Student: What is the target, and where does the binder sit on it?

Tutor: It is the transcriptional repressor SdpR from Nitrososphaeraceae, possibly just one domain. The site is largely helical and draws on both ends of the chain. All structures and outcomes here are computed predictions of the interface, not measurements.

Student: The target sequence is MTGSLWKALAEDNRRRILLLLREHEMYPTEIAKHFDTTLAAVSTNLRILKDADLIKETREGQKKRYSINPKTTMEIKDFFDKMWGQSLEDLKVFVEEKSNKEKEKK

The starting design, a 78-residue minibinder, is SRETLRRLLRPIVRRFVRAFESNGFDDPEEREDFVEVMKSFLIRTARELAPELGYSEQEADDAVIEVFDEIRAIYSAR

Folding the sequences together gives this model.
């Protein structure tokens, strides 16, 4: 995947926008309500996410609605599952084992 | 206490750093962007597990950052 993908994901507010859009489609004004920032700043972040192919823009008359791009999101999920999924499960199991040992110490 | 969390994180971070350094990002800025994304995901996981281990969120954040820095330094010395 291109450098624009990682650049788009490297900023916290843009990652938070993606989490919001994972739940449902939103207009920029709805997204802005979740941040202490201007609508212009939200629009800039949406453009960056769109240019990285992480979100889709749908025109509804004079308004624009944004949604997750399912193809790109699935590619990213698959990438992280390969790198992260088994390691996360191993960490959870180890934490549970460590917690049990702490209980046994007194 | 942070040493215990660091010990848990090392194998996970080593796996990421090995794969990352082997894949060869051409642009140093892209490389650092990728690392920032990886750190953010691992920090989120570490914060979720911190209460079970008796650590604060700040201790979880610090442990992730320190382990990434430690292991990346080893690969850079090669």
């Amino acid at each position: 995947m291109t450098g624009s993908l990682w650049k788009a994901l490297a900023e916290d507010n843009r990652r938070r926008i993606l989490l919001l859009l994972r739940e449902h489609e939103m207009y920029p004004t709805e997204i802005a309500k979740h941040f202490d920032t201007t609508l212009a700043a939200v629009s800039t972040n949406l453009r960056i996410l769109k240019d990285a192919d992480l979100i889709k823009e749908t025109r509804e008359g004079q308004k624009k609605r944004y949604s997750i791009n399912p193809k790109t999101t699935m590619e990213i999920k698959d990438f992280f599952d390969k790198m992260w999924g088994q390691s996360l499960e191993d960490l959870k199991v180890f934490v549970e084992e460590k917690s049990n040992k702490e209980k046994e110490k007194k | 206490s942070r040493e215990t969390l660091r010990r848990l994180l090392r194998p996970i971070v080593r796996r990421f750093v090995r794969a990352f350094e082997s894949n060869g990002f051409d642009d140093p800025e892209e490389r650092e962007d990728f690392v920032e994304v990886m750190k953010s995901f691992l920090i989120r996981t570490a914060r979720e597990l911190a209460p079970e281990l008796g650590y604060s969120e700040q201790e979880a954040d610090d442990a992730v950052i320190e382990v990434f820095d430690e292991i990346r330094a080893i690969y850079s010395a090669r």

How do they meet?

Tutor: The binder's first two helices lie against target residues including Trp6, Phe80, Trp84 and Leu91. Each round mutates the reference, meaning the best binder so far.

Student: We begin with E52F. Binder Glu52, in helix 2, rests against target Val95. What does a ring do there?

Tutor: It is predicted to impair binding. The model cannot place the variant reliably, so contacts offer no explanation. A hydrophobic neighbour evidently does not guarantee that a larger hydrophobic side chain will help.

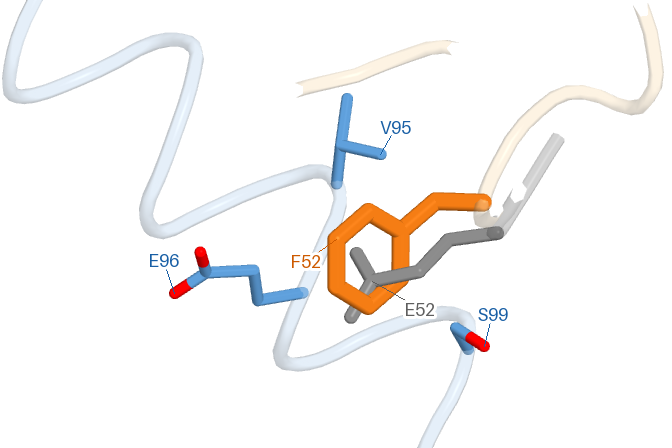
E52F near target Val95, Glu96 and Ser99, with the old side chain gray, the new one orange and target residues blue. In every panel, a dashed line is a polar contact in that particular model; only those that persist from model to model count as bonds in the text.

Student: Next is D33S/E36Q/F41I/E52Y, all in helix 2. Asp33 touches the target's Trp6, Lys7 and Ala10, Glu36 its Ala10, Phe41 its Phe80, and Glu52 its Val95.

Tutor: Predicted affinity is lower, with no dependable binding geometry. Three acidic groups and a ring are replaced together, so no single mutation can be blamed.

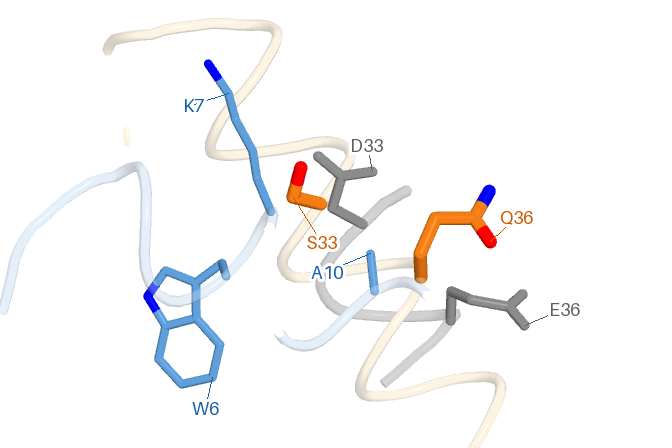
D33S and E36Q beside target Trp6, Lys7 and Ala10.

Student: What about A46L? Ala46, in helix 2, has no consistent contact with the target.

Tutor: Predicted binding is about the same. The leucine only grazes target Leu91, while binder Glu30 loses contact with target Trp6. The extra bulk seems to find little to grip.

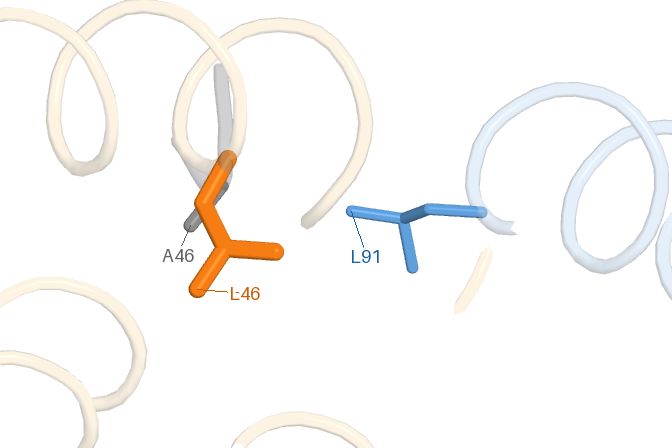
A46L with target Leu91.

Student: And R15K/E30L/F41Y? Binder Arg15, in helix 1, hydrogen-bonds to target Ser87. In helix 2, Glu30 meets the target's Gly3 and Trp6, and Phe41 its Phe80.

Tutor: By the model, this variant is less likely to bind, and its placement is uncertain. Lysine has fewer hydrogen-bond donors than arginine, and tyrosine brings a hydroxyl to a nonpolar contact, but either is only a possible cause.

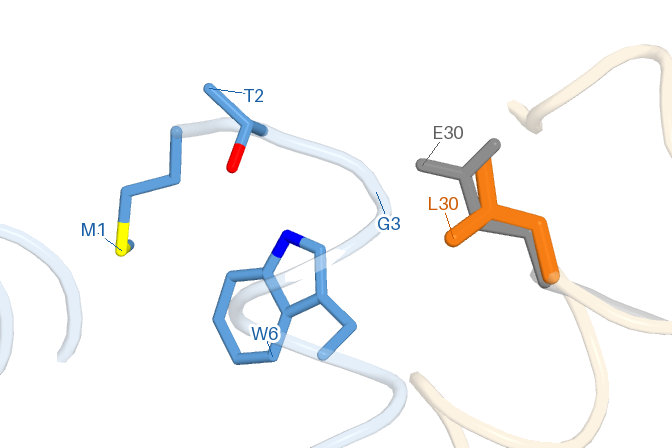
E30L near target Met1, Thr2, Gly3 and Trp6.

Student: Then I12M/E30D/F41L. Ile12, in helix 1, lies against the target's Trp84, Ser87 and Leu91, while Glu30 and Phe41 have the partners just described.

Tutor: That is predicted to destabilize the complex. Again no trustworthy arrangement emerges, so a more flexible side chain at 12, a shorter one at 30 and the missing ring at 41 cannot be told apart.

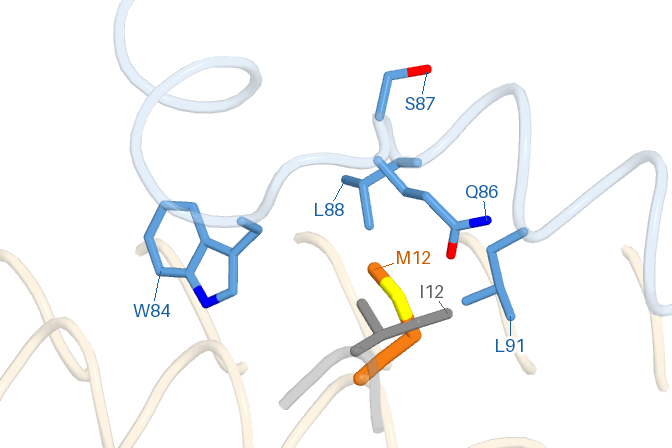
I12M among target Trp84, Gln86, Ser87, Leu88 and Leu91.

Student: How about F25E/S40A/T45K? Phe25, in a binder loop, brushes target Trp6. In helix 2, Ser40 brushes target Arg15 and Thr45 touches target Leu88.

Tutor: This is predicted to improve binding and becomes the reference. Glu25 has no steady partner, Ala40 settles against target Arg15, and Lys45 lies on target Trp84. The binder's own Arg15 gains the target's Met83 and Gln86 and a salt bridge to its Asp90, though binder Leu49 and Glu52 leave target Val95. Lysine's long carbon chain plausibly suits a tryptophan ring, but the credit belongs to the set.

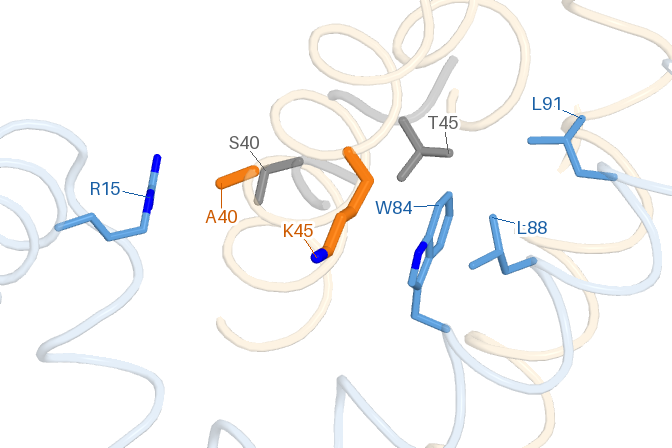
T45K and S40A with target Arg15, Trp84, Leu88 and Leu91.

Student: Now A19L/D33Q/F41W. Ala19, in helix 1, touches the target's Met83, Asp33 its Trp6, Lys7 and Ala10, and Phe41 now both its Phe80 and Trp84.

Tutor: Predicted affinity falls. The new residues keep those partners, and Leu19 adds target Phe79. However, binder Arg15 loses its salt bridge, Glu30 loses target Trp6, and Phe34 loses target Phe79. The larger side chains may push neighbouring contacts out of position.

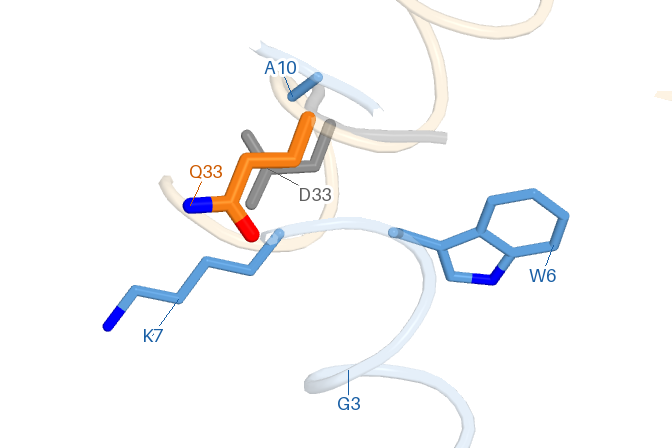
D33Q beside target Gly3, Trp6, Lys7 and Ala10.

Student: What of S22A/E25Q/K45R? Ser22, in helix 1, and Glu25 have no regular partners, while Lys45 lies on target Trp84.

Tutor: Predicted affinity is essentially unchanged, so the reference stays. Positions 22 and 25 remain uninvolved. Arg45 keeps the tryptophan contact and adds a salt bridge to target Asp81, which shows that a new ion pair need not bring a net gain, perhaps because water competes for it.

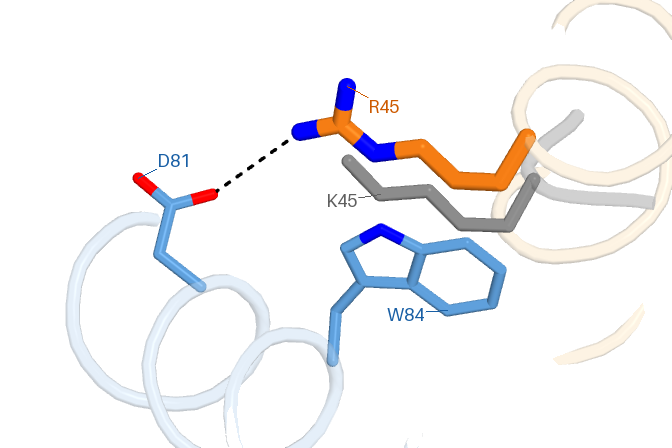
K45R with target Asp81 and Trp84.

Student: Next, E30T/F34Y. Glu30 contacts the target's Gly3 and Trp6, and Phe34, one helical turn along, its Trp6 and Phe79.

Tutor: The pair is predicted to stabilize the complex and is carried forward. Thr30 touches only Gly3, while Tyr34 keeps both aromatic partners. Binder Phe16 gains target Phe79, and binder Arg44 is no longer close to target Arg22. Better ring packing and less charge repulsion could both contribute, though neither mutation is tested alone.

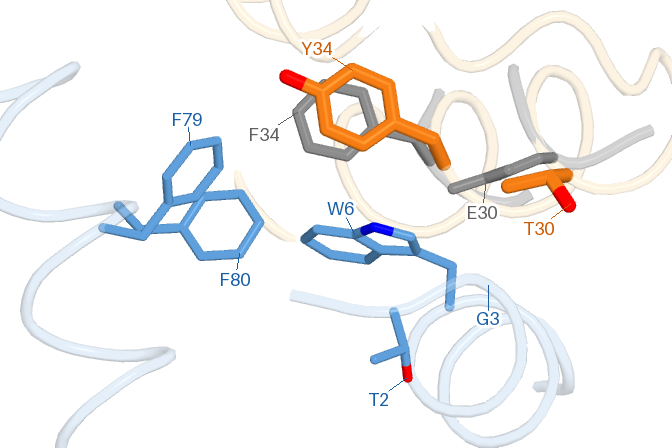
F34Y and E30T near target Thr2, Gly3, Trp6, Phe79 and Phe80.

Student: And P11K/R14K? Neither of these helix 1 residues holds on to the target.

Tutor: Modelled binding stays level, and neither mutation is kept. Lys11 just reaches target Asp90, and Lys14 finds no partner. Binder Leu8 gains the target's Asp90 and Phe94, and Leu53 also gains Phe94, apparently without much benefit.

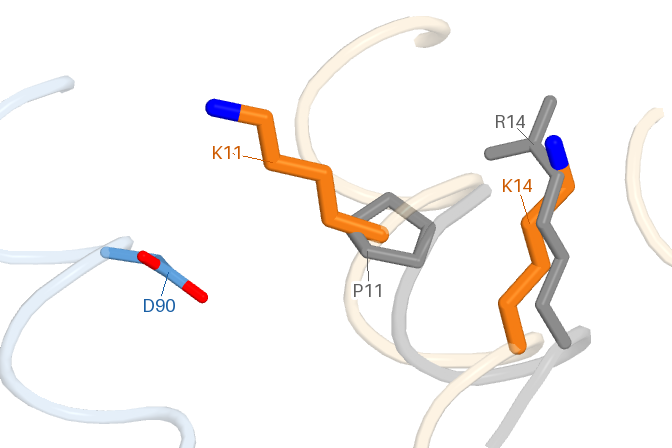
P11K and R14K with target Asp90.

Student: What about Y34M alone? Tyr34 sits against the target's Trp6 and Phe79.

Tutor: It makes little difference to predicted binding, and tyrosine stays. Met34 retains Trp6, but target Phe79 loses contact with this position and with binder Phe16 and Ala19. A flexible nonpolar side chain seems to cover the tryptophan well enough.

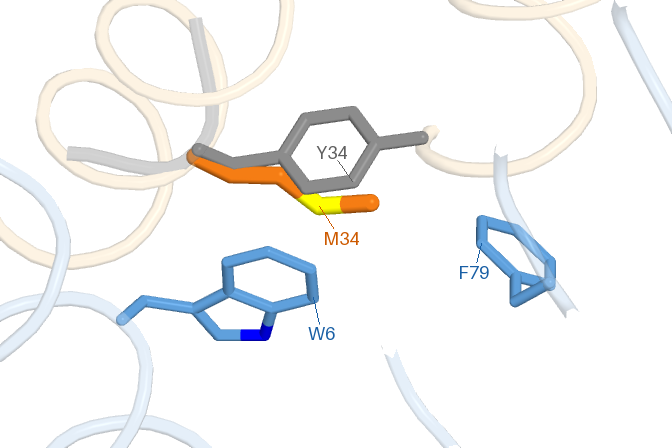
Y34M beside target Trp6 and Phe79.

Student: Then T4P/K45R/Y75K. Thr4, early in helix 1, touches target Phe94, Lys45 touches target Trp84, and Tyr75, in helix 3, has no stable target contact.

Tutor: Predicted affinity is higher, making this the reference. Pro4 and Arg45 keep the same partners, and Lys75 still has none, so contacts do not explain the gain. Proline is often tolerated near the start of a helix. K45R also appeared in a neutral round, so it should not be singled out.

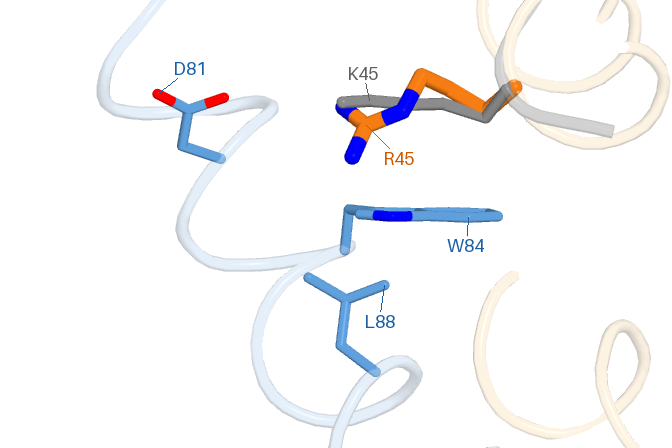
K45R near target Asp81, Trp84 and Leu88.

Student: What does F41L do by itself? Phe41 spans the target's Phe80 and Trp84.

Tutor: It is predicted to impair binding. Leu41 keeps Phe80 but loses Trp84. Binder Val37 also leaves target Phe80, and new contacts from binder Met38 and Arg45 do not compensate. Because the mutation is isolated, it is good evidence that this position matters, probably because phenylalanine has the shape to fit against both target rings.

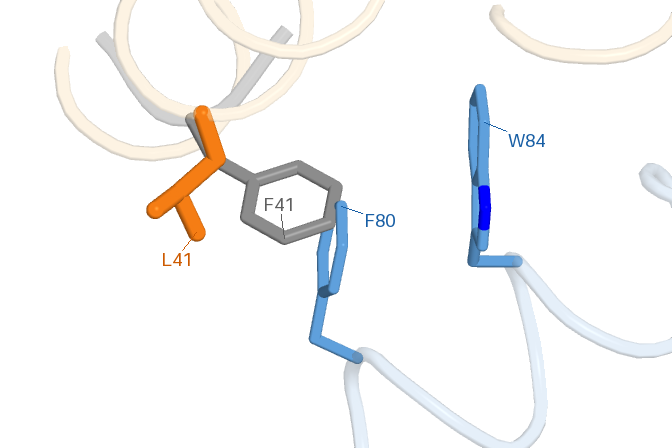
F41L with target Phe80 and Trp84.

Student: Now D33W/A40Q/F41W. Asp33 lies against the target's Trp6, Lys7 and Ala10, Ala40 lightly touches its Arg15, and Phe41 meets its Phe80 and Trp84.

Tutor: By the model, this variant is far less likely to bind, and it has no credible docked structure. All three side chains grow on the same face of helix 2, so crowding is a reasonable guess.

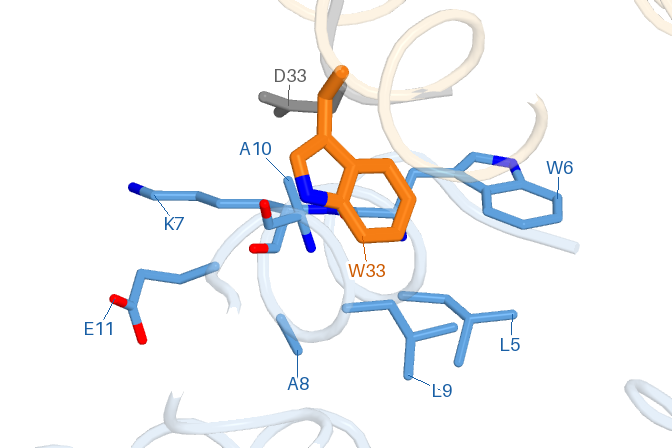
D33W, with the variant laid onto the earlier design's pose, near target Trp6, Lys7 and Ala10.

Student: How about R7A/R15L/F16A in helix 1? Arg7 skims target Phe94. Binder Arg15 touches the target's Met83 and hydrogen-bonds to its Gln86, while Phe16 contacts its Phe79, Phe80 and Met83.

Tutor: Predicted affinity drops. Ala7 has no lasting contact, Leu15 and Ala16 keep only Met83, and binder Pro4 leaves target Phe94. Binder Met38 picks up the target's Phe80 and Met83, but that probably cannot replace a hydrogen bond and a well-packed ring.

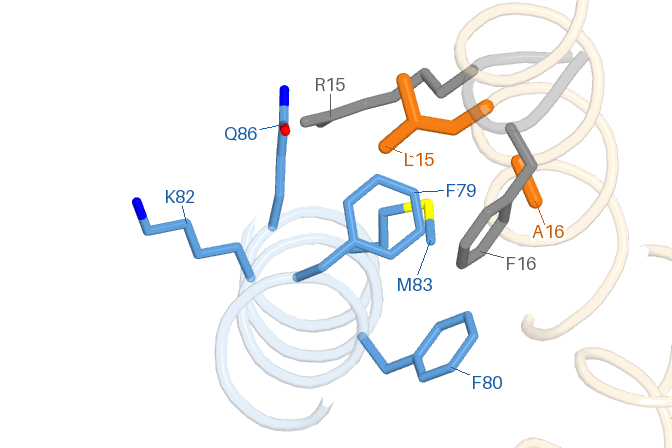
R15L and F16A near target Phe79, Phe80, Met83 and Gln86.

Student: And P11K/A19G/Y34F/R45K? Pro11 has no steady partner. Ala19 touches the target's Phe79, Tyr34 its Trp6 and Phe79, and Arg45 its Trp84.

Tutor: These are predicted to improve binding, and all four enter the reference. Lys11 grazes the target's Asp90, Gly19 grazes its Phe79 and Met83, and Phe34 and Lys45 keep their partners. Binder Phe16 trades target Phe79 for Trp84, and binder Phe20 and Thr30 gain target Trp6, while binder Ile12 loses target Trp84 and binder Arg15 loses target Met83. Removing the methyl at 19 may let the helix reseat, but no mutation is isolated.

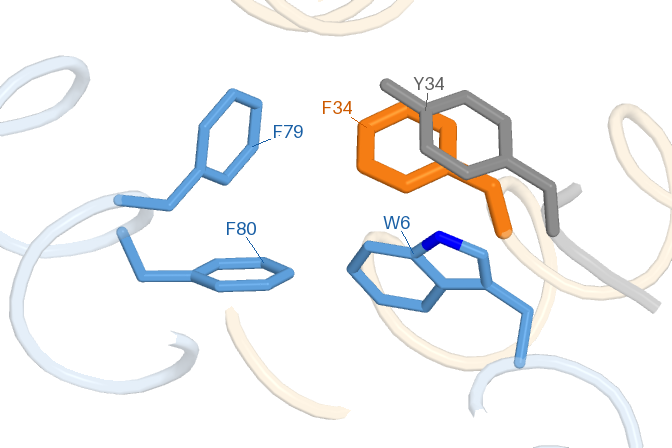
Y34F beside target Trp6, Phe79 and Phe80.

Student: What about F68V? Phe68, in helix 3, makes no consistent contact with the target.

Tutor: It is predicted to stabilize the complex and is kept. Val68 has no target partner either, so the contacts give no reason. An indirect effect on how the binder's helices pack is possible.

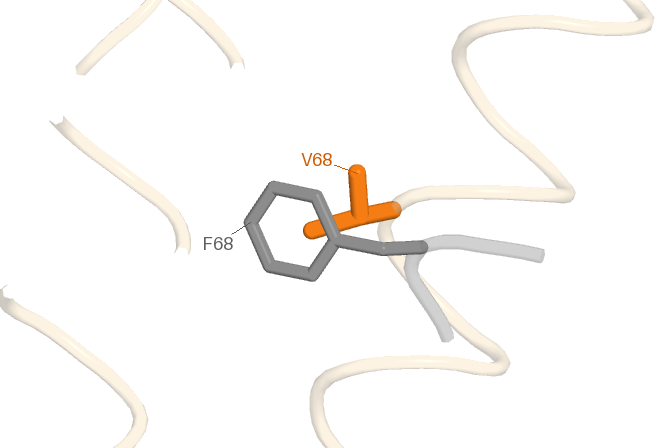
F68V, with no target residue close enough to be drawn.

Student: Which design comes out best overall?

Tutor: That last one, which carries T4P/P11K/A19G/F25E/E30T/S40A/T45K/F68V/Y75K relative to the start. Its predicted affinity is far higher than the starting design's, and its interface is modelled with confidence.

Its sequence is SREPLRRLLRKIVRRFVRGFESNGEDDPETREDFVEVMKAFLIRKARELAPELGYSEQEADDAVIEVVDEIRAIKSAR

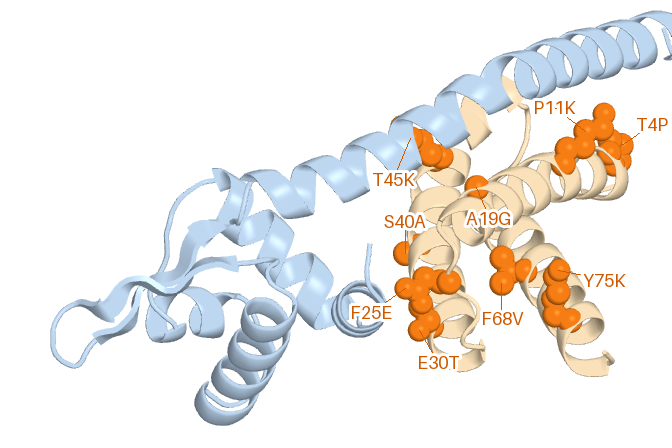
The final complex, with the target pale blue, the binder pale orange and side chains that differ from the start as orange spheres.

Student: So what does this target want from a binder?

Tutor: The predictions favor nonpolar cover for its aromatic residues. The clearest case is phenylalanine at binder position 41, against target Phe80 and Trp84. Binder Phe16 shares those partners, and Leu42, Leu49 and a long basic side chain at 45 also meet Trp84. Target Trp6 is covered by binder Phe20, Thr30, Asp33, Val37 and position 34, where phenylalanine, tyrosine and methionine all appear acceptable. Binder Leu8 and Leu53 cover target Leu91 and Phe94. On the polar side, the predictions favor keeping binder Arg15, which hydrogen-bonds to target Ser87 and pairs with target Asp90.

They argue against leucine at 41, phenylalanine at 52, and enlarging several interface side chains at once. Every variant replacing binder Ile12, Arg15, Phe16 or Asp33 is also predicted to bind less well, although those mutations always come with others, so the case for each is less certain.